# A nanobody against superoxide reductase

The surface that this nanobody covers on superoxide reductase from Methylomarinovum is a patch of strands and an adjoining loop. It offers hydrophobic side chains, exposed backbone and several charged groups. Every structure here is computed, and each shift in binding comes from prediction, not from measurement.

Target sequence: MKRRHFMTGAAALAAAGAVPPVLAAPPSPAGGVYYTQDLPGRWKGKEAGHVPRMEVLGRVGGLHIQVTTAHPMDGCRHYIVKHVVLDGKYRFLDEHVFDPEKDKVPVSEFNLGTYRGQIYLLSMCNLHDVWLATYRV

Starting nanobody: QVQLQESGGGLVQPGGSLRLSCIASGRTSSIDEMGWFRQVPGKERTFVSGINLNTGNPYYVNSVKGRFTISRDRAKNTVYLQMNSLKPEDTAVYYCAAYSEEEEKDYWGQGTQVTVSS

Backbone model:
């Protein structure tokens, strides 16, 4: 049973002057299909423990990044399932799947080679859906 | 333009230590970072450790954190990898690498064998 999506319909107006027609914004997947710091949807209040954070470690031999979700690894009952790295067009670059029996913290590392530009990071919680953060590298 | 020369590899027992060295020569003023990679036969080369030559900030792959320490000597254009608590899994050819941000290019050494075996 789906919960209410965090999609914003057209706002009532209206800027200065006459009352113009209100144009509906296109539906956004953020806040309903995936969640972000700014659009946590039904998971409001869980941002700090679910939004993935990125650090550039260095560039020798390719772009080295570290991705962290500030979240407990509580065995298979509640844990971060994986991190995914997408390019600026949402195409798959790499992923790291965590083992809740072995991994004590949800920290992953990636070598993105010669890539430069925008990336999207996904962090999937087994109970609280998929979270996205945007970075430039 | 930049040549890298590794040394310090060898055979050591589990729990032992080795120190690898890499001397850079040539146009070294353009080098911003240096580091170490390793390769097991039949597998791709994988990252071990890197260091920013200007700040001295090191970084490591998780499997070596707490056991390996990278350091630099700017005057000698040299980086070191102190490898402690060595495990059989650390057995590989270790390659030095250097990165130039200006050229957006890596330089590679020829490799030195590290073997951890009883």
């Amino acid at each position: 049973m789906k919960r209410r999506h965090f999609m914003t319909g057209a706002a009532a107006l209206a800027a200065a002057g006459a009352v113009p027609p209100v144009l509906a914004a296109p539906p956004s997947p953020a806040g309903g299909v995936y969640y972000t710091q700014d659009l946590p949807g039904r998971w409001k209040g869980k941002e700090a423990g679910h939004v993935p954070r990125m650090e550039v470690l260095g560039r020798v031999g390719g772009l080295h990044i570290q991705v962290t979700t500030a979240h407990p690894m509580d065995g298979c009952r509640h844990y971060i399932v994986k991190h995914v790295v997408l390019d600026g067009k949402y195409r798959f670059l790499d992923e790291h799947v965590f083992d809740p029996e072995k991994d004590k913290v949800p920290v992953s590392e990636f070598n993105l080679g010669t890539y430069r530009g925008q990336i999207y990071l996904l962090s999937m919680c087994n109970l609280h859906d998929v979270w996205l953060a945007t970075y430039r590298v | 333009q930049v040549q890298l020369q590794e040394s310090g590899g060898g055979l050591v027992q589990p729990g032992g230590s080795l120190r690898l060295s890499c001397i850079a020569s040539g146009r070294t003023s353009s080098i911003d970072e240096m580091g170490w990679f390793r390769q097991v036969p039949g597998k791709e080369r994988t990252f071990v450790s890197g260091i920013n030559l200007n700040t001295g900030n090191p970084y490591y792959v998780n499997s070596v954190k707490g056991r390996f320490t990278i350091s630099r000597d700017r005057a000698k254009n040299t980086v070191y990898l102190q490898m402690n608590s060595l495990k059989p899994e650390d057995t590989a050819v270790y390659y030095c690498a250097a990165y130039s941000e200006e050229e957006e290019k890596d330089y590679w050494g020829q490799g030195t064998q590290v073997t951890v075996s009883s």

Residues are numbered sequentially along each chain, not by an antibody scheme. Each design is made from the template, the best design so far, and compared with it.

## CDR3 and the target loop

What happens when D106N removes a negative charge from the binder's CDR3? The design scores level with the template, which stays as it is. Aspartate and asparagine both hydrogen-bond to the backbone of target G61, so that bond appears not to need the charge. Binder Y59 gains a hydrogen bond to the backbone of target V60, without evident benefit.

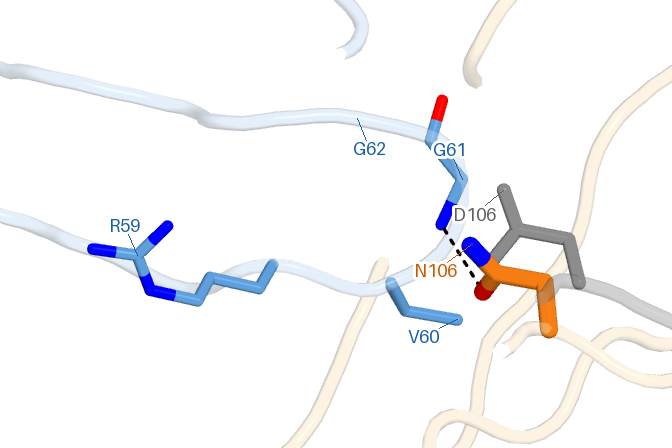
D106N beside target R59, V60, G61 and G62, with the old side chain gray, the new one orange and target residues blue. In every panel, a dashed line is a polar contact in that particular model; some don't hold up in repeat predictions, and the text doesn't count them.

How does E101N, also in CDR3, fare? Predicted affinity is about the same, and the substitution is set aside. Binder E101 forms a salt bridge with target R116, whereas asparagine only grazes target R59. Binder E104 loses its bridge to R116 too, which suggests that these charge pairs contribute little, as is common where water competes for them.

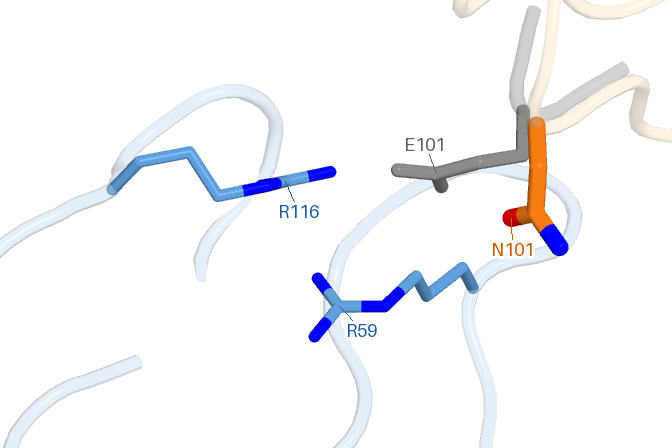
E101N with target R59 and R116.

What does removing a CDR3 methyl group through A98G do? The prediction hardly moves, and the template keeps alanine. Either residue makes only glancing contact with target V60. Both salt bridges to target R116 disappear again, at no apparent cost.

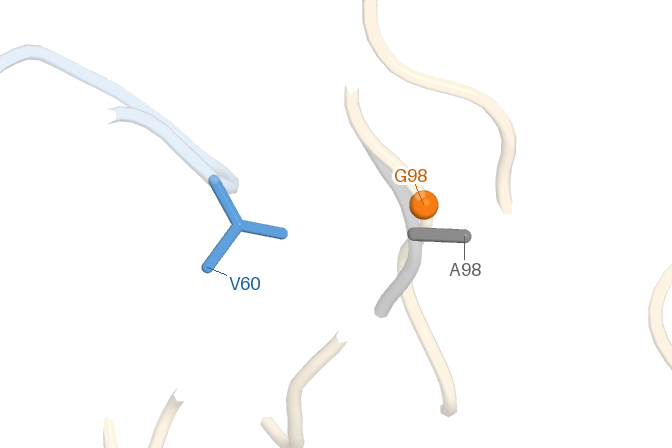
A98G with target V60.

What if E101W puts a large aromatic ring in CDR3? This design comes out even in the prediction and is not kept. Tryptophan gives up the bridge to target R116 and merely brushes target R59, so its broad face seems to find little to cover.

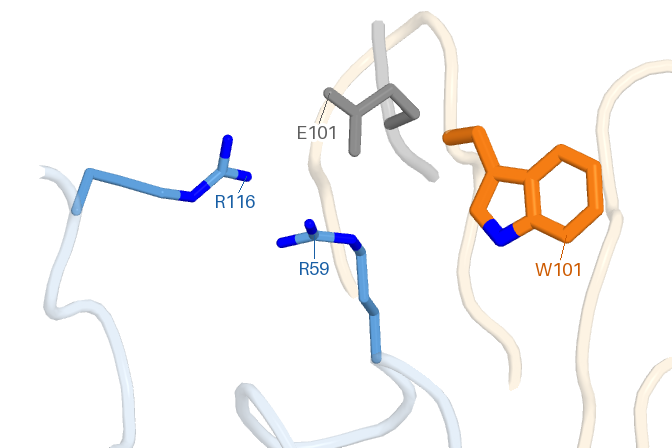
E101W with target R59 and R116.

## CDR2 and the target strands

What follows from making N57K and P58T together in CDR2? The pair is predicted to stabilize the complex, and this design becomes the template. Binder N57 has no lasting partner on the target, but the longer, positive lysine forms a salt bridge with target E55. Neither proline nor threonine at 58 holds a contact.

Nearby contacts rearrange as well. Binder F37 trades target G61 for H64, binder F47 meets target L57, and the backbone of binder Y60 hydrogen-bonds to target Q66. Binder Y59 lets go of target G58 and the R59 backbone. This design alone cannot divide the credit between the two substitutions.

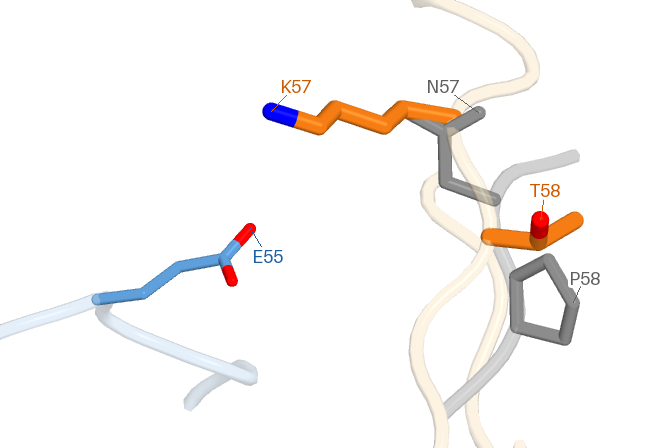
N57K and P58T with target E55.

## CDR3 and CDR1 around target V60

Does it matter if D106K reverses a charge while A98G trims a side chain? Expected affinity stays roughly where it is, and neither is retained. Binder D106 rests against target V60 and bonds to the G61 backbone, while lysine bonds to the V60 backbone in a shifted pose. Binder E33, F47 and K57 gain packing against target V60, G61 and E55, respectively, as the recently gained contacts of binder F37, F47 and Y60 vanish. The gains and losses may simply cancel.

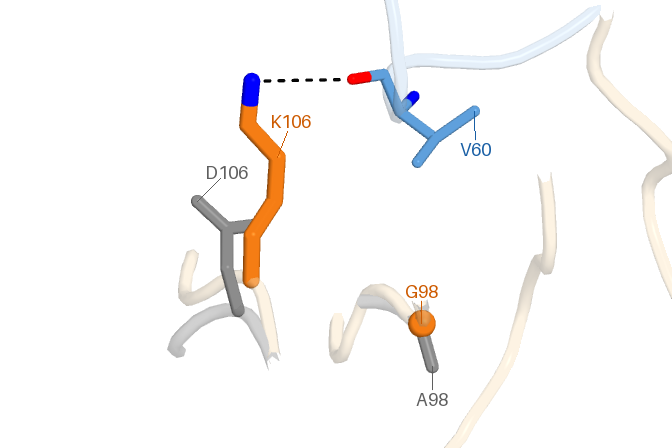
D106K and A98G with target V60, the old binder superimposed on the new pose.

And A98G by itself on this template? It scores neither above nor below, so alanine stays. The faint touch on target V60 persists, and the methyl group again looks dispensable.

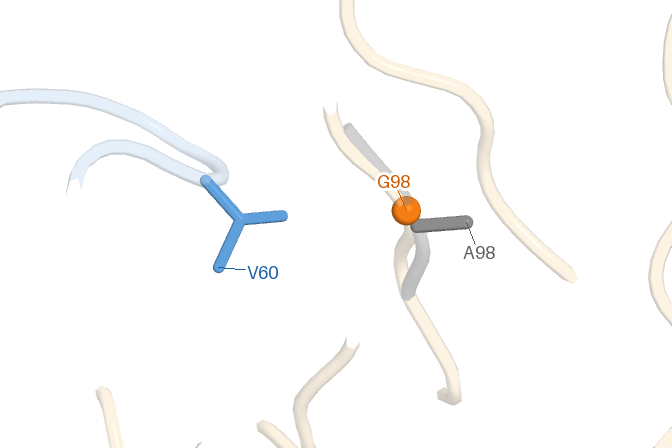
A98G alone, beside target V60.

How does the complex respond to two aliphatic side chains, E33I in CDR1 and Y99L in CDR3? The design comes out far behind in the prediction and is dropped. In the template, binder E33 lies against target G58 and hydrogen-bonds to the R59 backbone, while binder Y99 covers target R59 and V60. The variant cannot be placed reliably, so its contacts are unknown. An isoleucine side chain cannot hydrogen-bond, which is a plausible cause, but this pair does not isolate it.

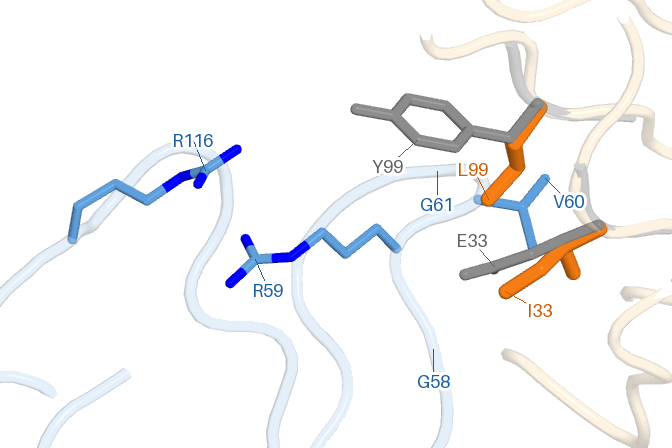
E33I and Y99L overlaid on the earlier design's pose, with target G58, R59, V60, G61 and R116.

## CDR2 beside target E55 and L57

What is the effect of exchanging a CDR2 ring for a branched side chain with Y59I? It is expected to reduce affinity sharply, and tyrosine remains. Both residues lean on target L57. Binder F37 moves from target H64 to G61, binder F47 and Y60 lose target L57 and Q66, respectively, and binder E33 gains target V60. The flat ring may help seat the nanobody along the strands, though these changes do not fully explain so large a drop.

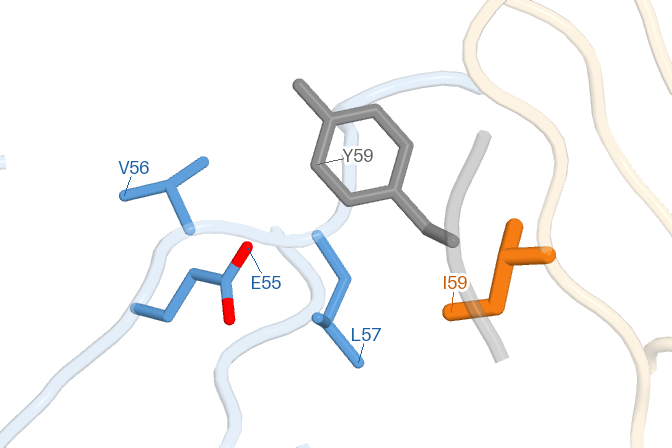
Y59I with target E55, V56 and L57.

Where does K57N land, with T58 left in place? It scores below the template, so lysine is retained. The salt bridge to target E55 disappears, and the contact changes at binder F37, F47, Y59 and Y60 that came with the CDR2 pair are reversed. This isolates lysine as a contributor, while any benefit from threonine remains unproven.

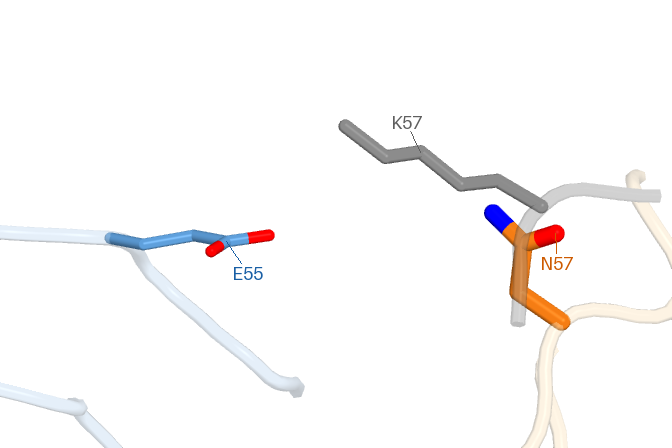
K57N with target E55.

## The three CDRs along target V56 to G61

What does Y99L do when binder E33 is left alone? It is expected to enhance affinity, and leucine joins the template. Leucine sits against target R59 and V60 just as tyrosine does, and perhaps its smaller aliphatic shape fits them more comfortably. The contacts do not explain the gain, particularly since binder K57 loses its salt bridge to target E55. The result does point to E33I, alone or in combination, as the likely trouble in the earlier pair.

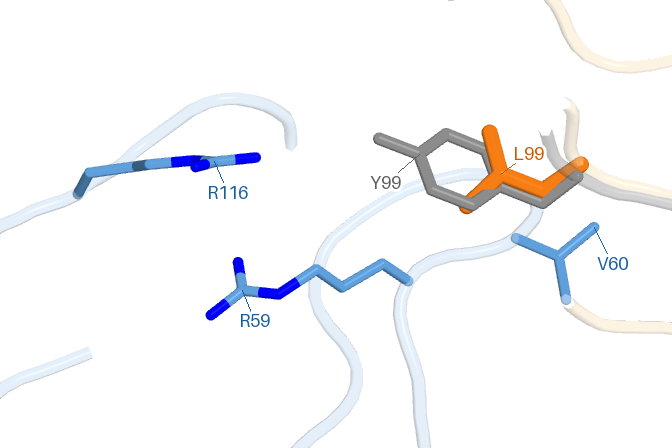
Y99L with target R59, V60 and R116.

What about the same exchange in CDR2, Y59L? It is predicted to destabilize the complex greatly and is discarded. Binder Y59 lies across target V56 and L57 in this template, and the leucine variant has no dependable pose. Two aliphatic replacements now fall far short, which suggests that this site needs something tyrosine supplies, whether its ring, its reach or its hydroxyl.

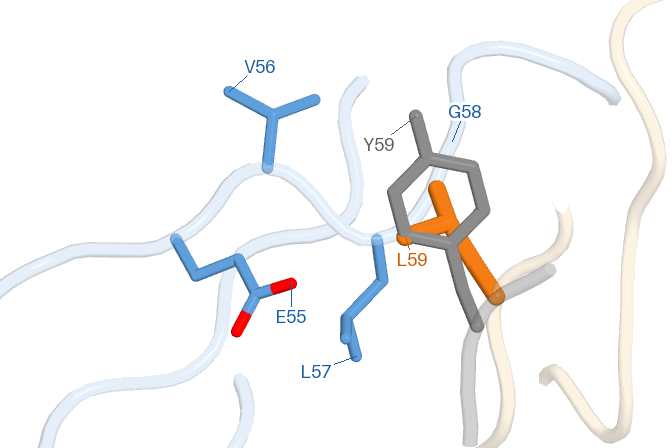
Y59L with target E55, V56, L57 and G58.

How does D106N fare on a template carrying K57, T58 and L99? It comes out ahead in the prediction and is carried forward. Asparagine keeps the hydrogen bond to the backbone of target G61 but gives up aspartate's contact with target V60. Binder F37 and Y59 regain target G61 and G58, respectively, while binder Y60 loses its bond to target Q66.

A closer fit around the target loop may account for the gain. Since the same substitution makes no predicted difference in the starting nanobody, its value seems to depend on the other residues present.

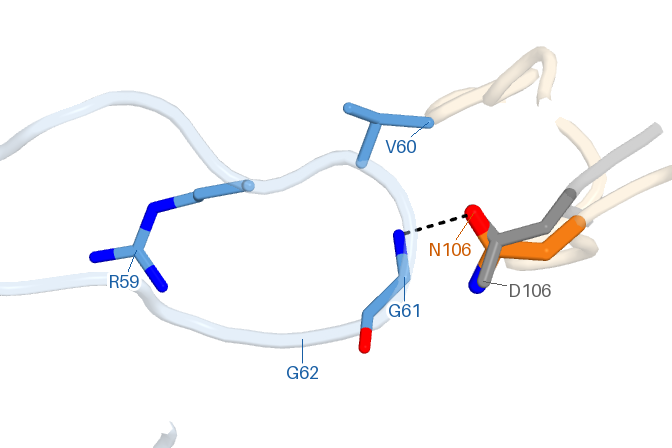
D106N with target R59, V60, G61 and G62.

What comes of reversing a CDR1 charge with E33K? The design scores far below the template, which keeps glutamate. Binder E33 nestles against target G58 and R59 and hydrogen-bonds to the backbone of R59 and V60, whereas the lysine variant yields no trustworthy placement. A lysine side chain cannot accept bonds from backbone NH groups, and target R59 may repel it. The missing acceptor is an inference that also fits the design containing E33I.

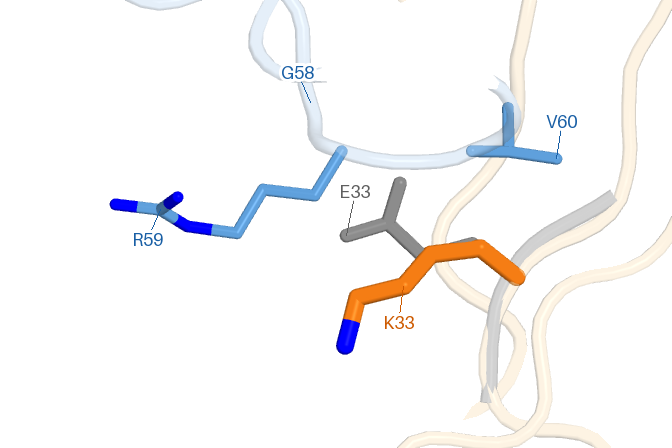
E33K overlaid on the earlier design's pose, with target G58, R59 and V60.

What changes when N106F swaps an amide for an aromatic ring? The design comes out behind in the prediction, and asparagine stays. Phenylalanine presses against target V60 but loses the bond to the G61 backbone, and the pose shifts. Binder E33 trades its hydrogen bond to target V60 for packing, binder F47 moves from target L57 to V60 and G61, and binder F37 leaves target H64. Aspartate, asparagine and lysine at 106 all bond to the loop's backbone, so added packing appears to be a poor substitute for that bond.

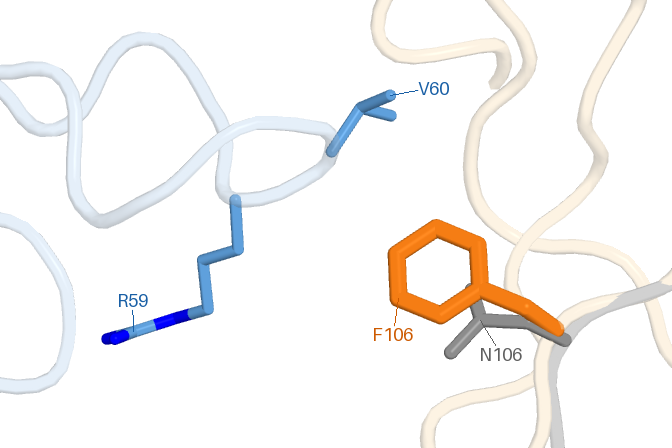
N106F with target R59 and V60, the old binder superimposed on the new pose.

## The whole interface

The best design carries N57K, P58T, Y99L and D106N. It comes out far ahead of the starting nanobody in the prediction, and its interface is modelled with confidence.

Final nanobody: QVQLQESGGGLVQPGGSLRLSCIASGRTSSIDEMGWFRQVPGKERTFVSGINLNTGKTYYVNSVKGRFTISRDRAKNTVYLQMNSLKPEDTAVYYCAALSEEEEKNYWGQGTQVTVSS

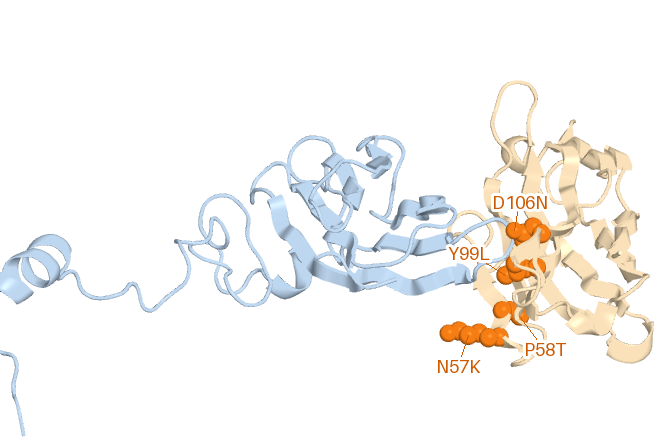
The final complex, with the target pale blue, the binder pale orange and the side chains that differ from the start as orange spheres.

The predictions favor a binder that offers polar partners to the backbone of the target's R59 to G61 loop: glutamate at binder position 33 and, alongside the other retained substitutions, asparagine at 106. They favor leucine at 99 against target R59 and V60, and tyrosine at 59 over target L57 and G58. Lysine is preferred to asparagine at 57, although its salt bridge is absent from the final model.

The binder's framework, untested by substitution, completes the interface. F37, F47 and W108 together cover target L57, V60, G61 and H64, while binder V61 and N62 meet target E109 and V107.

The predictions argue against lysine, and probably isoleucine, at binder position 33, against isoleucine or leucine at 59, and against phenylalanine at 106. They show little preference among the residues tried at 98 and 101, and little reward for salt bridges to target R116.